Designing a minibinder against a halobacterial beta-1,4-galactosyltransferase

Target, beta-1,4-galactosyltransferase from Halobacteria: MIFGTVGTHDQSFNRLLAGLDELADDYDEIVAQVGHSTYRPEHIQWFDFVSESKINEYYQNASVVVGHAGAGTILTALSYRKPLVLMPRRKQYDEHLDNHQLELTEALRDRDDVFVVANVDDLKGAIDKALAHTPTTSESAGELATYLSANIDQMVD

Starting binder: MSEEEYEKVEEIAGRIIVKMYSRGLPLDVMDSKEYREIIEELIREDGYDEEIVEKAVEYYEKQPGKQ

Predicted structure:
């Protein structure tokens, strides 16, 4: 399940929501939190507001979180160790009062579990990269275990 | 909380993320000396109002998975 979220800001983030809605046929399931945004998806599942426990269920069940670059979204997705696709809200589109989300995305861009997009045209490519991401619970141990599994059968010859 | 106040709270929480990350700190480590220094820096050096920084710290620490 892909979980999309625009948070609970008063300003609409319709660019992201419309972009996710266009991808309904590319993935098994997309569910979007639309918050206060005026766009209502036509092809994906969506909700405006739910309880904190229900929001946490969406994050926990997600294979990828696709969101605005709000601090709450980032902290929640990363605390559940979810690959995160971020599209920062922009002042020029009346999505935010300023461009502080741009600063946050630039700071996190070098993480291997964060994928930043500026435009909806790049959204699918970023989601596909995030879905292919291997969780890094223990990179050295994970890489070694993968190597040993692949080579043990051949080494017993 | 007004929309302008909420926007400032989330902005400051984002700056906490940036400062934690730039220092190589896990984002869920909230009882360290370095974390407290970041909070003091927001007030003393960055000039944020102490009351709104306190709200932003509460917002940052409220996120799930924080212990």
């Amino acid at each position: 399940m892909i979980f999309g979220t625009v948070g609970t800001h008063d300003q609409s983030f319709n660019r992201l929501l419309a972009g996710l809605d266009e991808l309904a046929d590319d993935y098994d399931e997309i569910v979007a939190q639309v918050g206060h945004s005026t766009y209502r998806p036509e092809h994906i599942q969506w909700f405006d507001f739910v309880s904190e426990s229900k929001i946490n269920e969406y994050y926990q069940n997600a294979s990828v979180v696709v969101g605005h670059a709000g601090a709450g979204t980032i902290l929640t997705a990363l605390s559940y160790r979810k690959p995160l696709v971020l599209m920062p809200r922009r002042k020029q589109y009346d999505e935010h009062l300023d461009n502080h989300q741009l600063e946050l995305t630039e700071a996190l861009r070098d993480r291997d579990d964060v994928f930043v997009v500026a435009n909806v045209d790049d959204l699918k490519g970023a989601i596909d990269k995030a879905l292919a991401h291997t969780p890094t619970t223990s990179e050295s141990a994970g890489e070694l275990a993968t190597y040993l599994s692949a080579n043990i059968d051949q080494m017993v010859d | 909380m007004s929309e302008e106040e909420y926007e400032k709270v989330e902005e400051i929480a984002g700056r906490i993320i940036v400062k934690m990350y730039s220092r190589g700190l896990p984002l869920d480590v909230m009882d360290s000396k370095e974390y407290r220094e970041i909070i003091e820096e927001l007030i003393r050096e960055d000039g944020y109002d102490e009351e709104i920084v306190e709200k932003a710290v509460e917002y940052y620490e409220k996120q799930p998975g924080k212990q």

All structures and outcomes here are computed from modelled interfaces rather than measured.

Round 1. Glu10Gln ranks lower than the starting binder, which remains the template. In binder helix 1, Glu10 hydrogen-bonds to target His9 and rests against Gly70 and Ala71, where a target helix begins. The glutamine variant cannot be placed reliably. Helix starts often welcome a negative charge, so losing it may be the problem.

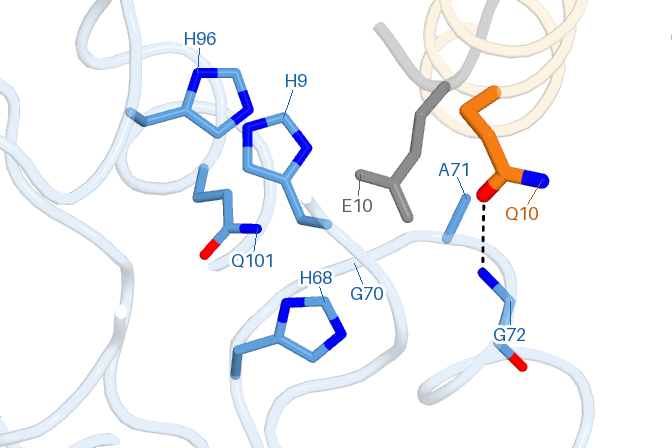
Glu10Gln near target His9, Gly70 and Ala71, with the old side chain gray, the new one orange and target residues blue. Only one of the repeated predictions is pictured each time, with dashes for its possible hydrogen bonds; the text counts only contacts that most of the models share.

Round 2. With Glu10Trp+Tyr60Ser, the modelled interface deteriorates sharply. A bulky ring replaces the acid, while helix 3 loses the tyrosine that covers target Leu75. No dependable binding mode emerges, and either swap could be responsible.

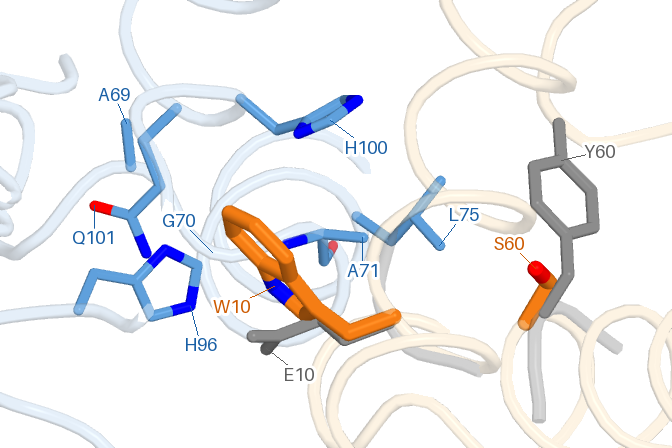
Glu10Trp+Tyr60Ser overlaid on the template's pose, with target Gly70, Ala71 and Leu75.

Round 3. Gln63Met is disfavored by the calculation. Gln63, in binder helix 3, touches target Leu75 and hydrogen-bonds to Thr76. Methionine keeps only the Leu75 contact, suggesting that a polar group suits this spot better.

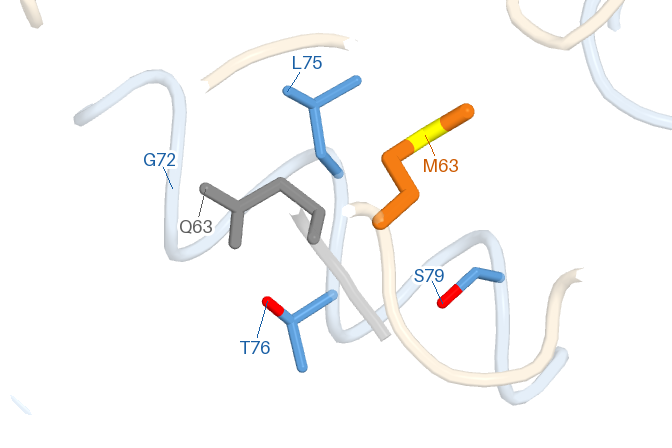
Gln63Met beside target Leu75 and Thr76.

Round 4. Val18Ile+Gln63Asn ranks much higher and becomes the template. In helix 1, the larger Ile18 retains valine's contacts with target Leu104 and Ala107 and also reaches Glu103. Asn63 only grazes target Ser79, giving up the Thr76 bond, which is evidently dispensable here. Binder Glu10 trades its His9 bond for one to the Ala71 backbone. Fuller packing at position 18 is a plausible explanation, but neither swap is tested alone.

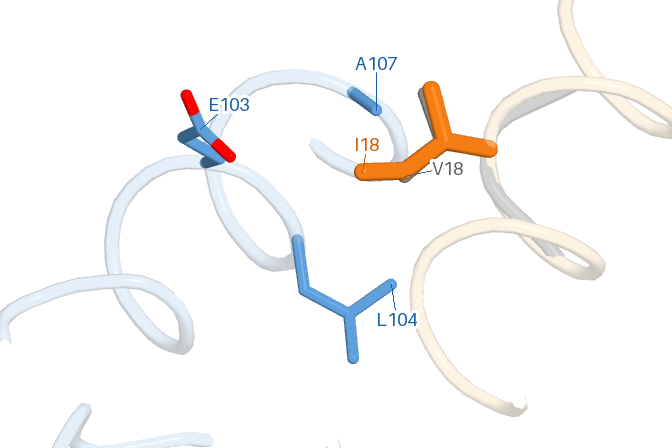
Val18Ile with target Glu103, Leu104 and Ala107.

Round 5. Glu10Asp+Ile17Lys ranks far lower, leaving no trustworthy pose. Ile17, in helix 1, normally nestles among target Ala71, Ile74, Leu75, Leu104 and Leu108. Burying a charge in that hydrophobic patch should be costly, though the shorter acid at position 10 could also contribute.

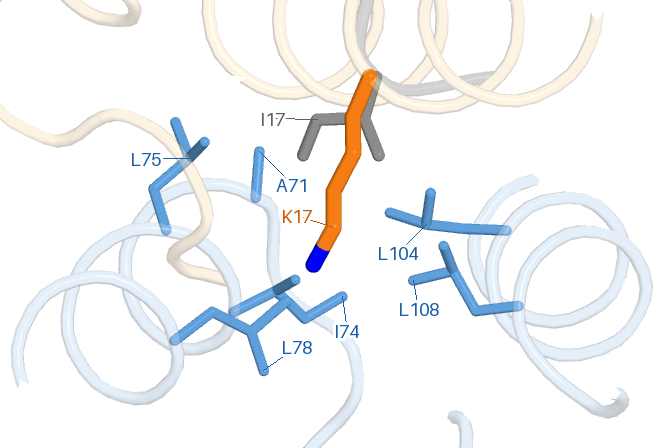
Ile17Lys overlaid on the template's pose, among target Ile74, Leu75, Leu104 and Leu108.

Round 6. Ile17Phe+Tyr60Leu is strongly disfavored, and the binder's placement is again uncertain. Both original residues contact target Leu75, and both replacements are hydrophobic, so greasiness alone is not enough. The ring may fit poorly at position 17, or leucine may fall short at position 60.

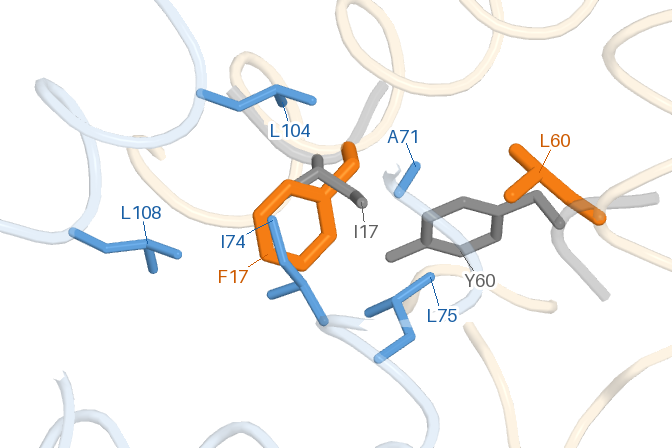
Ile17Phe+Tyr60Leu around target Ala71, Leu75 and Leu104.

Round 7. With Pro64Met, the modelled interface improves greatly, and the swap joins the template. Proline, late in helix 3, sits against target Asn56 and Thr76. Methionine instead lies on Leu75 and Ser79, with a backbone hydrogen bond to Ser79, while binder Lys66 takes over at Asn56 and Thr76. The gain probably reflects both hydrophobic coverage and a tail that settles differently without proline's constraint.

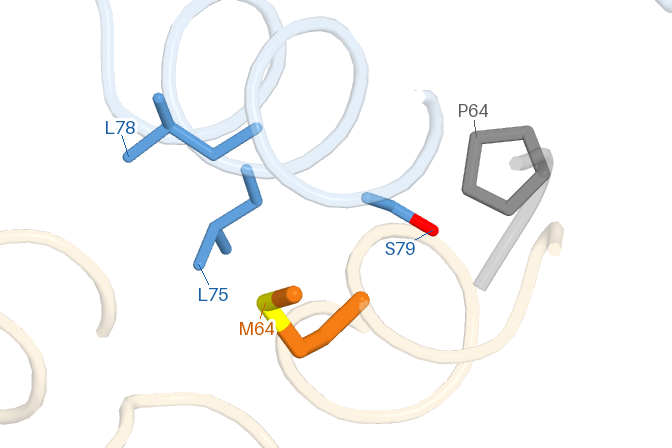
Pro64Met next to target Leu75, Leu78 and Ser79.

Round 8. Tyr21His is favored by the calculation and carried forward. Like tyrosine, this helix 1 histidine contacts target Leu108 and Arg111 and hydrogen-bonds to Asp110. It also turns a simple contact with Ala107 into a hydrogen bond to that residue's backbone. A compact polar ring seems well matched to this spot, where a target helix gives way to a charged loop.

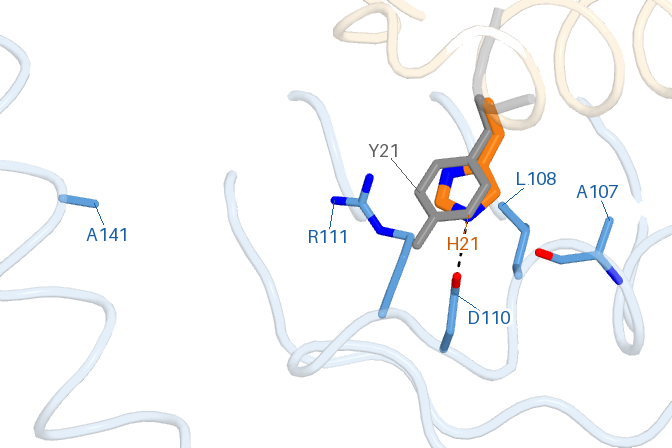
Tyr21His with target Ala107, Leu108, Asp110 and Arg111.

Round 9. Met64His ranks below the template. Histidine still touches target Leu75 but loses methionine's packing and backbone bond at Ser79. Nearby, the salt bridge from binder Lys62 to target Glu52 disappears, as does the bond from binder Lys66 to Asn56. Binder Asn63, which hydrogen-bonds to Thr76 in this template, switches to backbone bonds with it. The stiffer ring apparently unsettles this end of the binder.

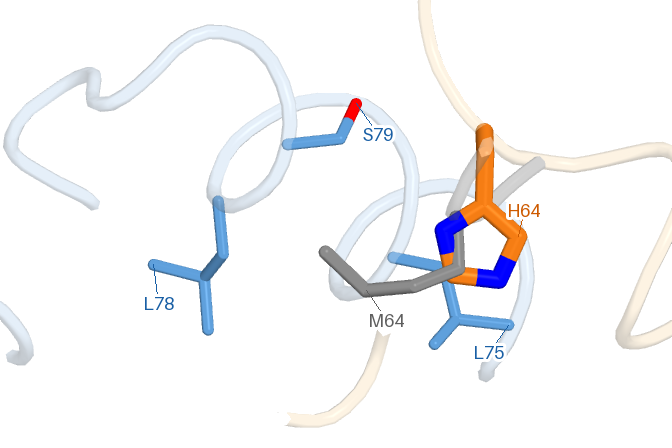
Met64His beside target Leu75 and Ser79.

Round 10. Glu10Asp ranks about level, so the template keeps glutamate. Both acids rest on target His9, Gly70 and Ala71 and hydrogen-bond to the backbone of Ala71 and Gly72. Given the glutamine result, charge appears to matter more than length. This also points to Ile17Lys as the likely cause of the drop in round 5.

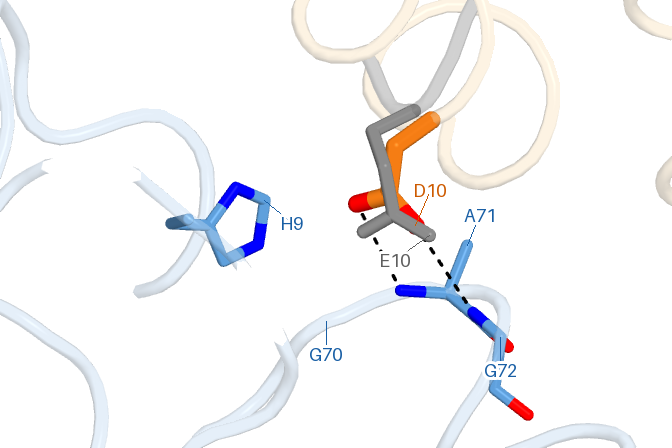
Glu10Asp with target His9, Gly70, Ala71 and Gly72.

Round 11. Gly14Asp makes the modelled interface deteriorate badly. Gly14, in helix 1, just brushes target Ala71 and Leu104. Aspartate adds hydrogen bonds to His100 and the Ala71 backbone and presses on Leu104. However, binder Glu10 loses packing on His9 and Ala71, and binder Glu7 loses its bond to target His96. Crowding and a partly buried charge probably outweigh the new bonds.

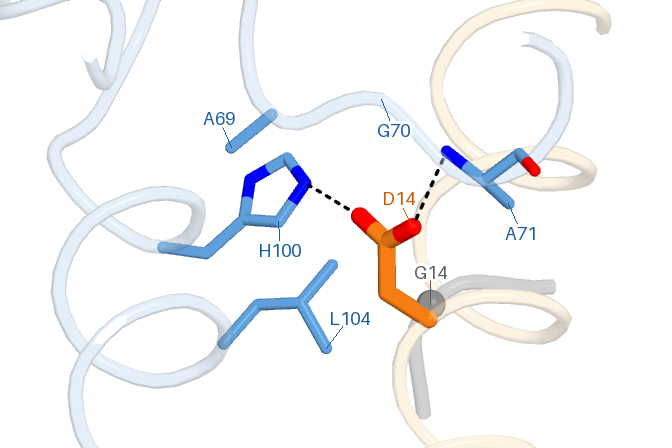
Gly14Asp near target Ala71, His100 and Leu104.

Round 12. His21Leu+Lys66Trp is disfavored. Leucine packs against target Ala107 and Leu108 but cannot form histidine's hydrogen bonds. In the binder's tail, Lys66 bonds to target Asn56 and Ser79 and lies along Thr76 and Tyr80, whereas tryptophan finds no lasting partner. Both swaps sacrifice polar contacts, and their costs cannot be separated.

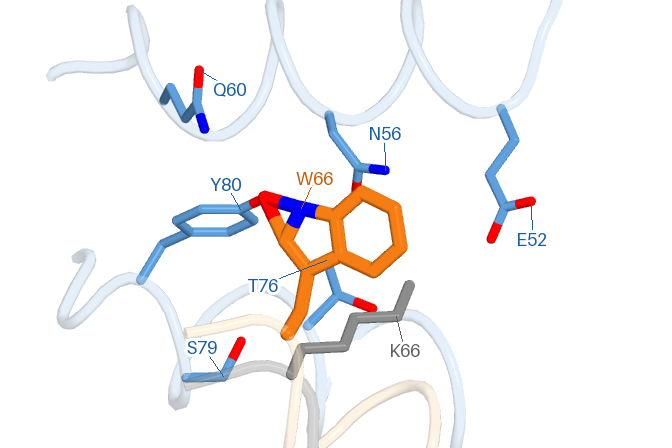
Lys66Trp with target Asn56, Thr76, Ser79 and Tyr80.

Round 13. Tyr6Leu+Gln67Leu ranks lower. Tyr6, early in helix 1, hydrogen-bonds to target Thr8 and leans on His9, while leucine there holds neither. At the binder's last position, leucine trades a backbone bond to target Ser79 for packing on Ser79, Tyr80 and Arg81. Losing the tyrosine may cost more than the tail gains, but that is unproven.

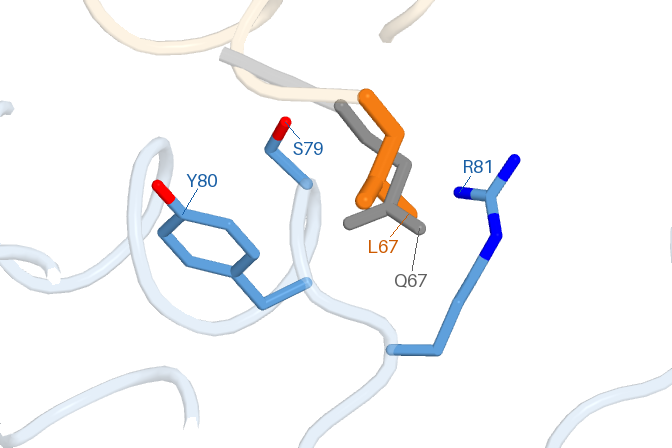
Gln67Leu beside target Ser79, Tyr80 and Arg81.

Round 14. Glu3Asp+Glu10Asp leaves the ranking essentially unchanged, and the template stands. Binder Asp10 again reproduces glutamate's contacts. At the start of helix 1, Asp3 loses a hydrogen bond to the backbone of target Asp10 but stays against that like-charged residue. That bond seems to contribute little.

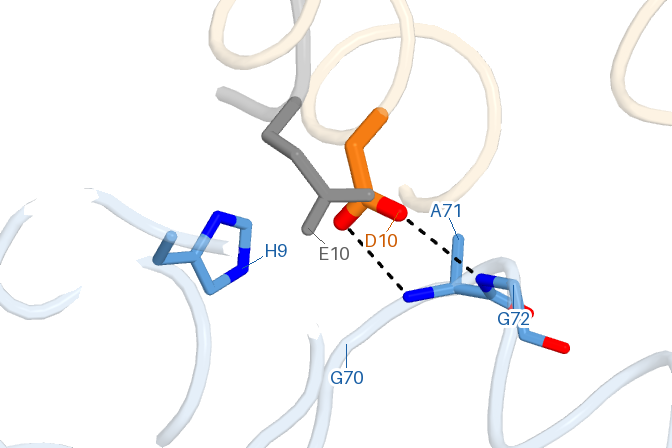
Glu10Asp alongside target His9, Gly70, Ala71 and Gly72.

Round 15. Ile17Tyr is heavily disfavored by the calculation. Tyrosine keeps target Leu75, Leu104 and Leu108 and reaches Leu78, but loses Ala71 and Ile74. The binder shifts, pulling its Glu3 off target Asp10 and breaking its Tyr6 bond to Thr8. The patch seems to fit a branched aliphatic side chain better than a ring, which is consistent with round 6.

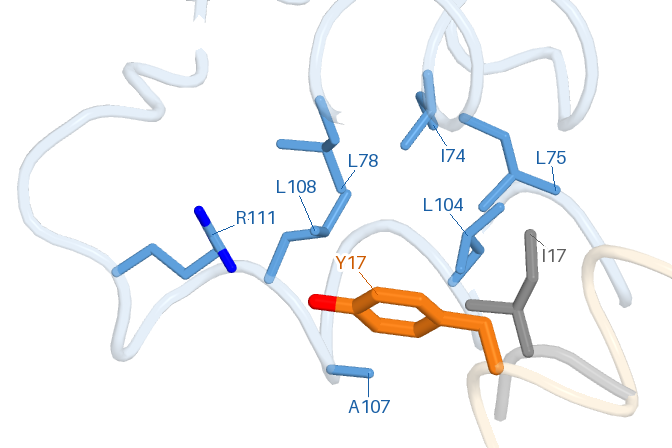
Ile17Tyr among target Ile74, Leu75, Leu78, Leu104 and Leu108.

Round 16. With Glu3Met+Met64Arg, the modelled interface deteriorates. Met3 removes the like-charge pairing with target Asp10, along with the backbone bond. Arg64 still lies on target Leu75 and Ser79 but lacks the bond to Ser79. Binder Glu10 also exchanges its bonds to the Ala71 and Gly72 backbone for one to His9. The contacts do not reveal which swap is responsible.

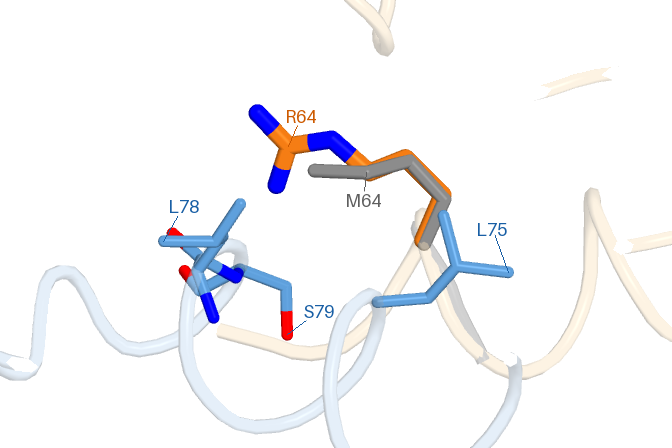
Met64Arg with target Leu75, Leu78 and Ser79.

The best design is the template from round 8. It carries Val18Ile+Tyr21His+Gln63Asn+Pro64Met and ranks far above the starting binder, with a confidently predicted interface.

Final binder: MSEEEYEKVEEIAGRIIIKMHSRGLPLDVMDSKEYREIIEELIREDGYDEEIVEKAVEYYEKNMGKQ

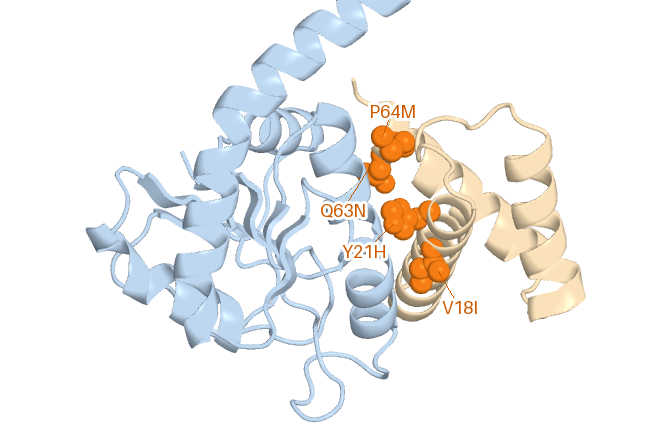
The final complex, with the target pale blue, the binder pale orange and side chains that differ from the start as orange spheres.

For this target, the predictions favor a closely fitted hydrophobic center with polar edges. In binder helix 1, that means isoleucine at position 17 against target Leu75, Leu104 and Leu108, isoleucine at 18 beside it, and glycine at 14. They favor either acid at position 10, facing the target's Ala71 and Gly72 backbone, and histidine at 21, bonding to Ala107 and Asp110.

At the binder's other end, the calculation prefers a flexible, hydrophobic methionine at 64 over target Leu75 and Ser79, and a polar residue at 63. Binder Tyr6, Tyr60 and Lys66 look worth keeping, though each is only changed alongside another swap. The predictions argue against rings or charge at 17, aspartate at 14, an uncharged residue at 10, and proline or histidine at 64. Added hydrogen bonds are not expected to help when they disturb the surrounding fit.